# Designing a minibinder against phosphoserine phosphatase 1

The target is phosphoserine phosphatase 1 from Rhodobacterales, or possibly one domain of it. The site combines a largely nonpolar helical surface with the N-terminal segment and a loop near the C-terminus.

Target sequence: MNPIPDVYLLRHGETVWNKAGRIQGQMNSDLTDLGREQAKAQAGILKRLDIGLDDIGLYCSPLTRTRETAALALEGRDCTIDDRLIEIGCGEWEGLTPAERVARDPDIVSRCKTDLDLYFKAPGNEGLTALQARTAAFLADLTGPAVIVSHKVTLIVMRGLLTGLPDDKLSELTSRQGTVIHISGGQERHYE

Starting binder, 63 residues: MSREERLKALEAMLAYLKVLLRLMAQRRARGGGRSSSSARRAYERAWERFERTLEEYEEVKRR

The predicted pose of the binder on its target:
């Protein structure tokens, strides 16, 4: 069985809803000016890594914010759009601010202890099992090293899988925009 | 959740756990023979999770 290859992970740049504190899930909002600068910073990082972007697999989530990030970070190179890279579905909380979530579901919000809980306890969310399954299937299909442009929660789950992190430790992972995470042999290296 | 939906969820978890176990084994080989008791314990926990999930799948399938 072939080993799962090296990956380079890019989270999309800051969006208007990130700035406003609204959960996005599978809904979209535009990149901010900072979000576009973060994507350009990722282009600079990829150049410094000198990883042969013309000879590596390039994959992107179908959502506009990730495709806009990929256009800037990969300098207009074509990407394969893969639906399995889309952000976690957040159900009834998509588009809501913190105050709106409290007003709607105070008991559920009171049980959210970490930021990640917001995504996995949202009523009607996709669920960790489904997200794990689709990220594992994506990785299993890789035939060589890849650059992957995706979202906060999807990448956290993918990172946990690739590094062998237990599910209850996923909340400890940081997720920064404008960086590149290289994972090789179960080890993460973060580039800024 | 219907029986069919539950079986699909369990199948998805089994597929995920197979990839997880594959990656853990791959990572240990990459370490150049360096392995820790925590890495071995994590692998054992993932394997136990796989076995429990498989047992649940078989029980639901028999219903």

In the starting design, the binder's first helix lays M13, Y16, V19, L20 and L23 against the target's helices, while its R22, Q26, R27 and R30 reach the loops. All structures and effects described here are computed predictions, and none has been checked by experiment. Each step modifies the template, meaning the best design so far.

## Step 1

With M to L at position 13 and R to E at position 49 in place, the binder is predicted to hold the target more loosely. In the template, M13 touches target T129 and R49 forms a salt bridge with target D167. Glutamate could repel that aspartate, but the variant has no reliable placement to confirm this. The template stays.

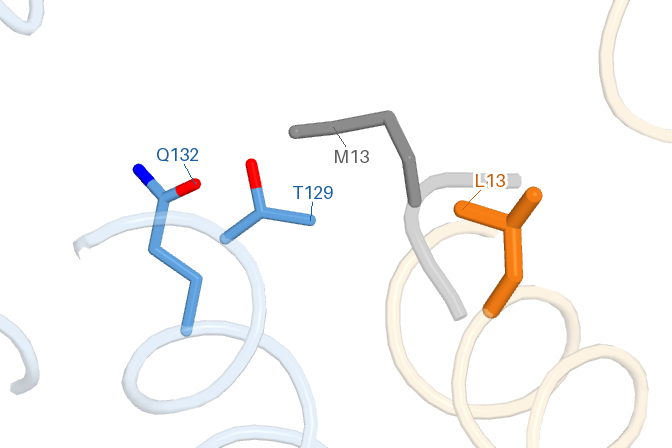
M to L at position 13 near target T129 and Q132, with the old side chain gray, the new one orange and target residues blue. Here and below, any dashes link polar atoms that lie close in one sampled model; the text counts only contacts that most of the models share.

## Step 2

After Y to E at position 16, R to Y at position 22 and R to M at position 49, the modelled interface is plausibly less stable, so the template stands. The old side chains hydrogen-bond to target Q132, hydrogen-bond to the backbone of target N2 and pair with target D167, respectively. The new contacts are uncertain, though a charge at position 16 may sit poorly beside target A136 and L161.

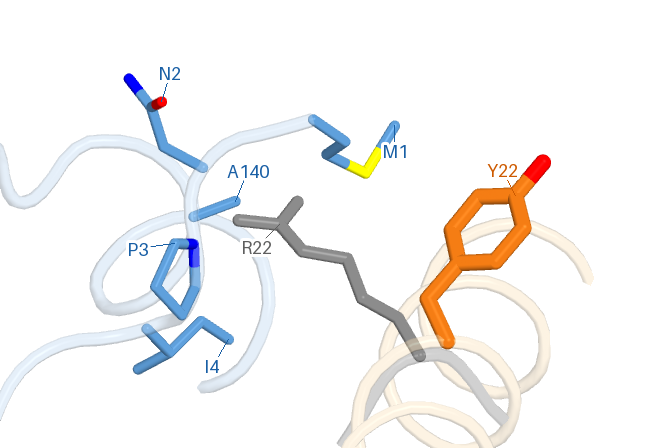
R to Y at position 22, overlaid on the template's pose, near target M1 to I4 and A140.

## Step 3

Relative to the template, L to K at position 20, R to T at position 22 and L to A at position 23 weaken the predicted association and are dropped. Binder L23 rests against target I4, L161 and L162, a hydrophobic patch that alanine is probably too short to cover. No dependable pose emerges, and the changes cannot be judged separately.

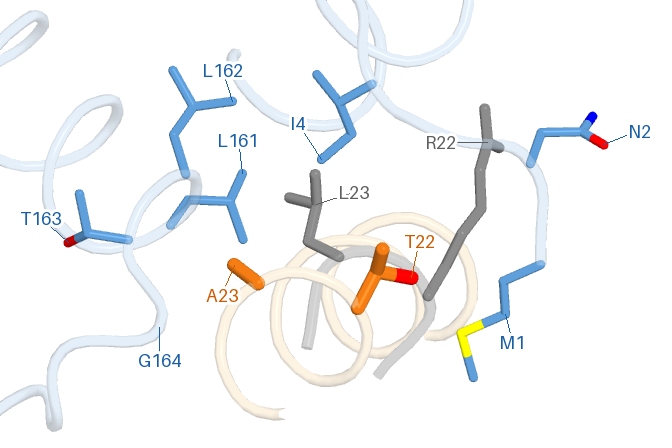
R to T at position 22 and L to A at position 23, near target M1, I4, L161 and L162.

## Step 4

The variant with M to Q at position 13 and L to Y at position 23 is expected to bind less tightly than the template, and is set aside. Its position on the target is unresolved. Tyrosine may be too bulky for leucine's place beside target L161 and L162, while glutamine makes the side chain facing target T129 more polar.

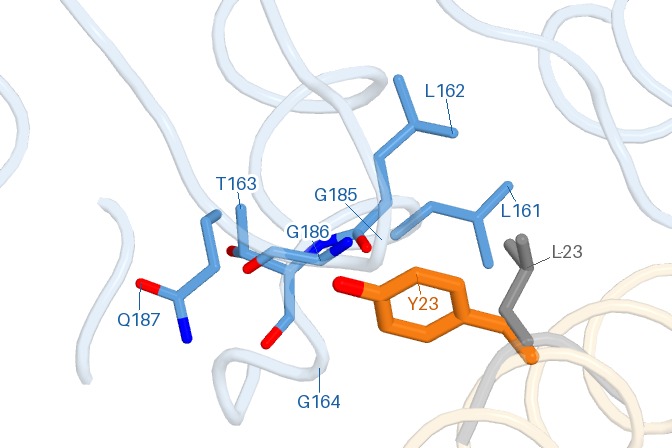
L to Y at position 23, overlaid on the template's pose, near target L161, L162 and G186.

## Step 5

This step evaluates R to Q at position 30 and R to T at position 49, and the result is a looser binder by prediction. The template's arginines reach target G185 and D167. Shorter, neutral side chains would plausibly lose that reach and the salt bridge, although the variant cannot be placed with confidence. Both arginines stay.

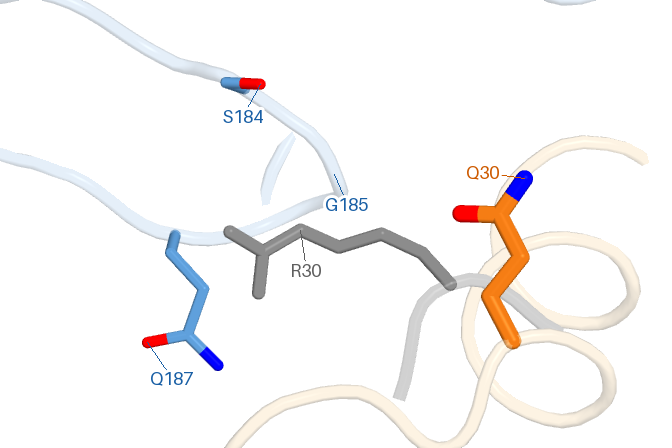
R to Q at position 30, overlaid on the template's pose, near target S184, G185 and Q187.

## Step 6

Once V to P at position 19 and L to E at position 23 are introduced, predicted binding is looser, and the template is kept. Binder V19 lies against target A136 and L161, a turn away from binder L23. With no trustworthy new pose, the likely explanations are that proline disrupts the helix and that glutamate brings charge into a hydrophobic patch.

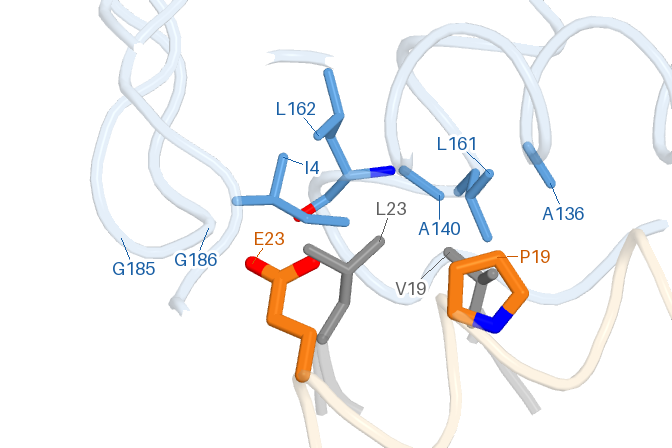
V to P at position 19 and L to E at position 23, overlaid on the template's pose, near target I4, A136, L161 and L162.

## Step 7

After A to G at position 12 and L to K at position 20, the computed interface is plausibly more stable, and this variant becomes the template. Binder G12 grazes target A133 as alanine did, and K20 keeps the contact with target L161, presumably through its hydrocarbon stem. These similar contacts do not explain the gain.

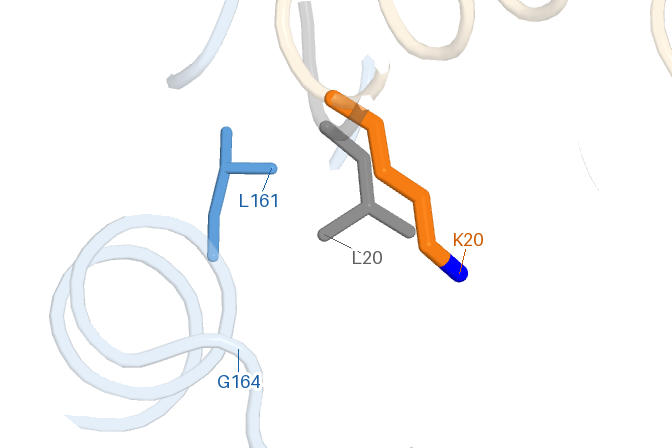
L to K at position 20, near target L161 and G164.

## Step 8

Compared with the template, R to L at position 22 and Q to L at position 26 greatly weaken the modelled association and are discarded. Binder R22 and Q26 hydrogen-bond to the target's backbone at N2 and I4, respectively. Leucine side chains cannot make such bonds, which may be why the variant finds no clear pose.

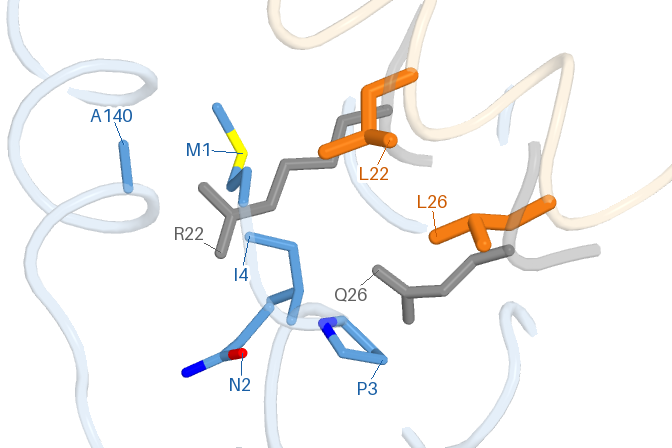
R to L at position 22 and Q to L at position 26, near target M1 to I4.

## Step 9

The complex with K to V at position 20, R to M at position 22 and Q to I at position 26 is predicted to be far weaker, so the template remains. The new geometry is uncertain. Nonpolar side chains again replace the hydrogen-bonding partners of the target's N-terminal backbone, and valine may also reach target L161 less easily than lysine.

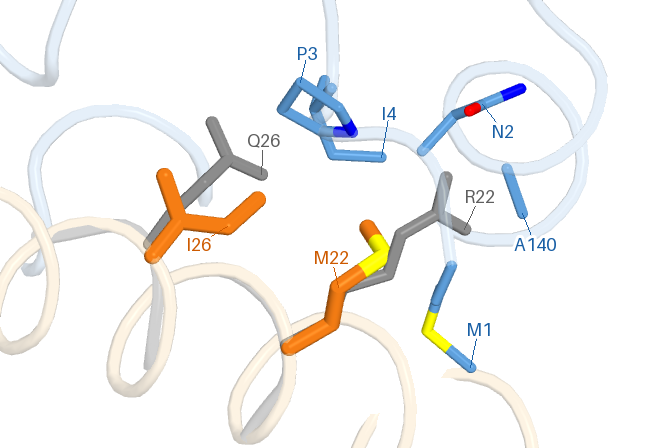
R to M at position 22 and Q to I at position 26, overlaid on the template's pose, near target M1 to I4.

## Step 10

Here the changes are Y to I at position 16, R to T at position 22 and A to V at position 46, and the binder is predicted to be far tighter. All are carried into the new template.

Binder I16 sits against target Q132 and A133, giving up tyrosine's hydrogen bond to Q132 and its contacts with A136 and L161. Binder T22 keeps target M1 but loses I4 and the bond to N2, while V46, on the binder's second helix, makes no lasting contact. Elsewhere, binder K18 gains target M1, binder M13 leaves target T129, and binder V19 and K20 draw away from target L161. Smaller side chains may let the helix settle differently, but no single change can be credited.

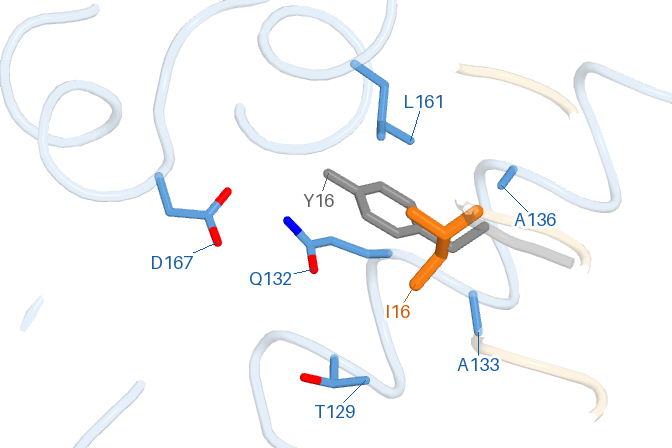
Y to I at position 16, near target Q132, A133, A136 and L161.

## Step 11

With T to M at position 22, L to I at position 23 and R to S at position 30, the binder is expected to bind more loosely, and the template holds. Binder M22 adds target I4, I23 keeps leucine's partners, and binder A15 and K18 gain contacts among target A136, A137 and A140. However, binder S30 loses target G185 and binder Q26 no longer packs against target I4. These losses may outweigh the added packing.

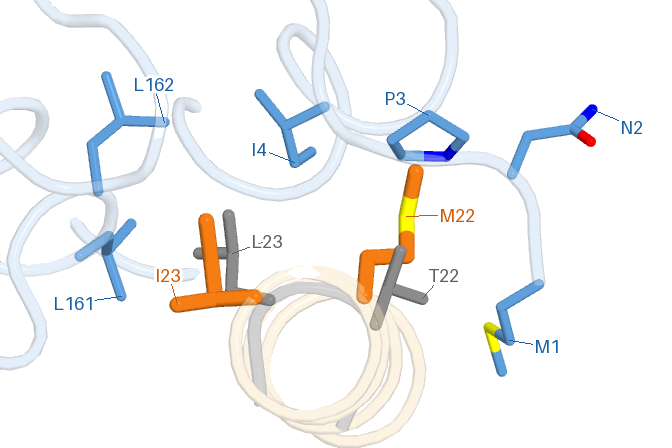
T to M at position 22 and L to I at position 23, near target M1, I4 and L162.

## Step 12

Following K to E at position 18 and V to T at position 19, the modelled interface is plausibly less stable, and neither change is kept. Binder E18 still touches target M1. Binder T19 gains a hydrogen bond to the backbone of target A136 but loses M1. That bond may not repay the lost hydrophobic contact, and the charge reversal could also contribute.

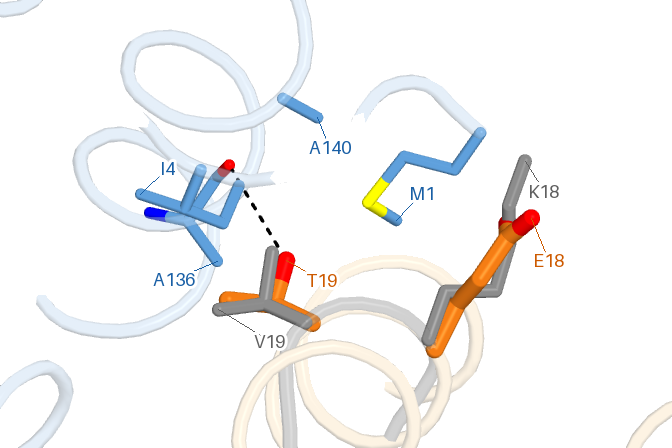
V to T at position 19 and K to E at position 18, near target M1, A136 and A140.

## Step 13

Against the template, K to R at position 18 and K to F at position 20 sharply weaken the predicted association, so both lysines stay. Binder K18 lies on target M1, while K20 only brushes target L161. Bulkier groups may not fit this arrangement, but without a reliable pose the cause is open.

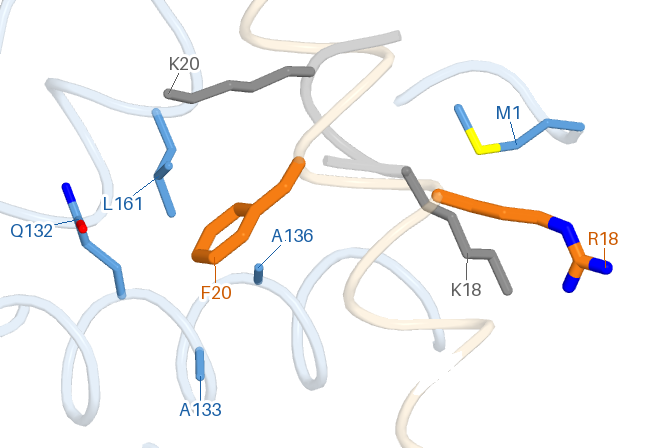
K to F at position 20 and K to R at position 18, near target M1, Q132 and L161.

## Step 14

The variant with A to V at position 15, V to Y at position 19 and L to W at position 23 is computed to bind far less tightly, and is not retained. It also docks differently. Binder W23 leaves target I4 and L162 for R84, A133, R134 and A137. Binder Y19 loses target M1 and hydrogen-bonds to Q132, and binder V15 skims target L161. The enlarged face probably no longer fits the earlier position.

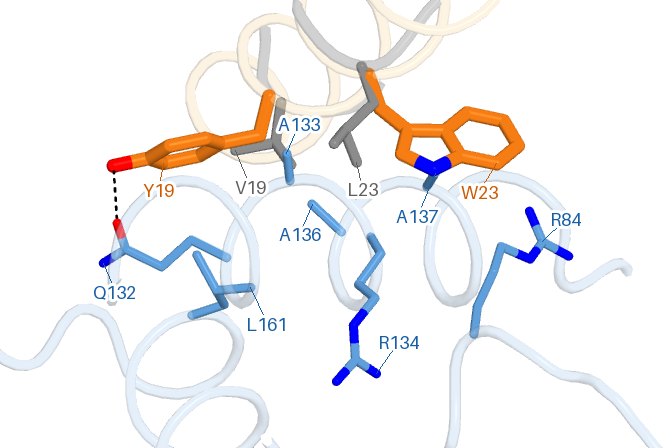
V to Y at position 19 and L to W at position 23, with the template overlaid on the new pose, near target R84, Q132, A133 and R134.

## Step 15

Under evaluation are A to G at position 15 and E to R at position 55, which give a tighter predicted binder and the new template. Binder A15 grazes target A133 and A136, whereas G15 grazes only A136. Position 55 has no persistent contact before or after. Binder K20 regains its packing against target L161, perhaps because glycine allows a closer approach, though the shift in charge may matter too.

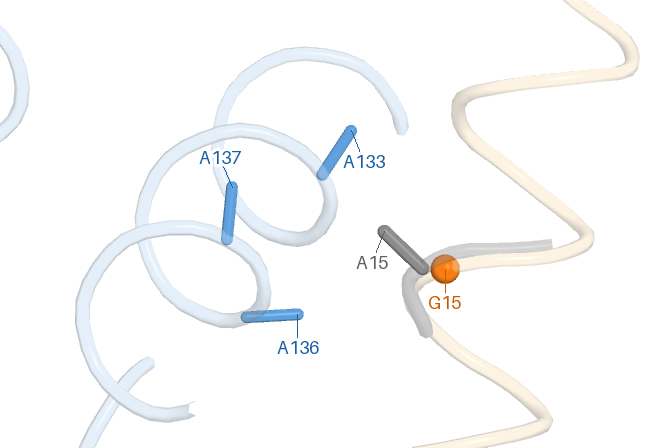
A to G at position 15, near target A133, A136 and A137.

## Step 16

Once A to E at position 25, R to A at position 30 and K to R at position 61 are made, predicted binding is far looser. The template is unchanged. Positions 25 and 61 make no stable contact with the target in either design, whereas A30 loses arginine's contact with target G185, making it the likeliest cause.

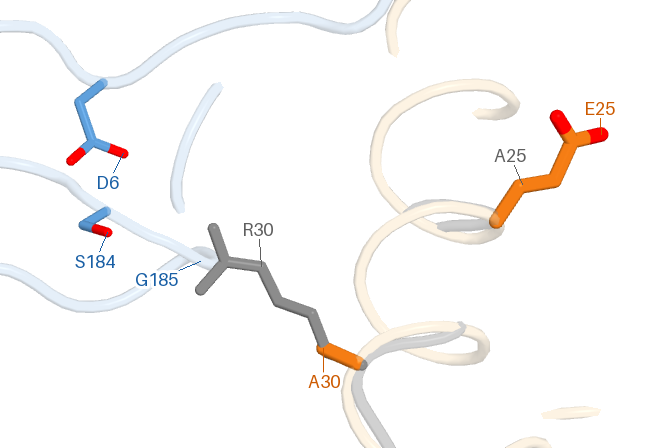
R to A at position 30 and A to E at position 25, near target D6, S184 and G185.

## Step 17

After just A to E at position 25 and R to A at position 30, the computed interface is plausibly far less stable, and the template again stands. Contact with target G185 disappears as before, and the drop evidently does not require the change at position 61. Losing R30 fits steps 5 and 11 as well, but a cost from E25 cannot be excluded.

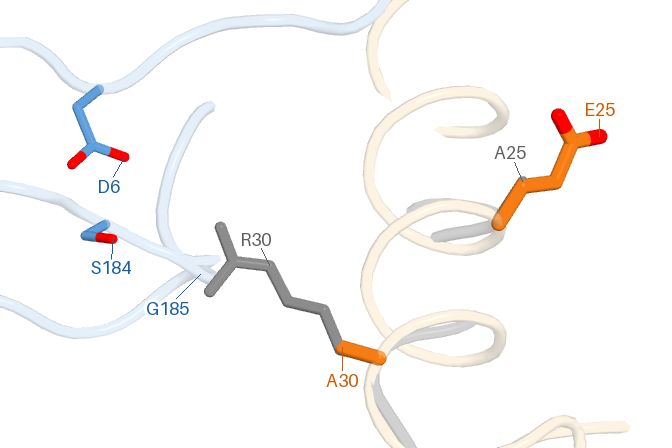
R to A at position 30 and A to E at position 25, beside target D6, S184 and G185.

## Step 18

Relative to the template, K to A at position 18 and L to A at position 23 greatly weaken the expected association and are rejected. Binder K18 covers target M1, and L23 covers target I4 and L162. The variant has no well-defined pose, but alanine probably leaves these hydrophobic side chains exposed.

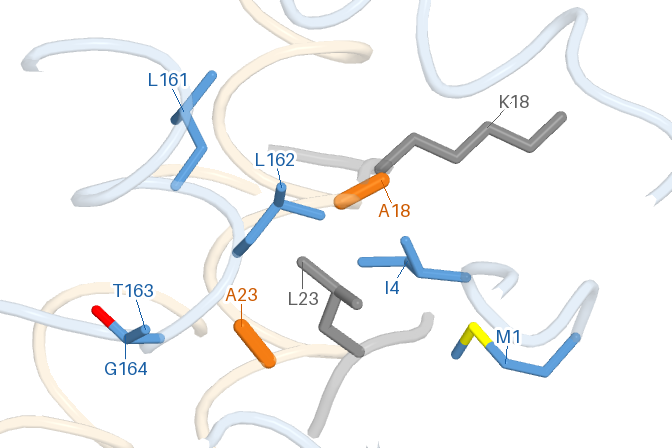
L to A at position 23 and K to A at position 18, near target M1, I4, L161 and L162.

## What the predictions favor

The best design is the template from step 15, which is predicted to bind far better than the start and has a confidently modelled interface. It carries G12 and K20 from step 7, I16, T22 and V46 from step 10, and G15 and R55 from step 15.

Final sequence: MSREERLKALEGMLGILKVKLTLMAQRRARGGGRSSSSARRAYERVWERFERTLREYEEVKRR

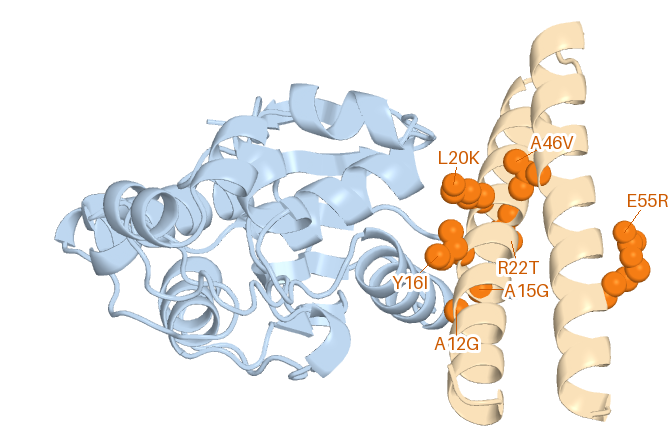
The whole final complex, with the target pale blue, the binder pale orange and side chains that differ from the start as orange spheres.

The predictions favor a helix with medium-sized aliphatic side chains at the center of its binding face: I16 on target Q132 and A133, V19 on target M1 and A136, and L23 on target I4 and L162. On the flanks, binder K18 and the compact T22 meet target M1, and binder K20 meets target L161. Further along, the favored residues are a glutamine at position 26, which touches target P3 and hydrogen-bonds to the backbone of target I4, and a long arginine at position 30, which reaches target G185. Small residues appear to suit binder positions 12 and 15.

Because the changes come in groups, preferences at single positions are inferences. With that caution, the predictions argue against replacing binder L23, shortening R30, making position 26 nonpolar, putting proline or threonine at position 19, and crowding positions 19, 20 and 23 with aromatic rings.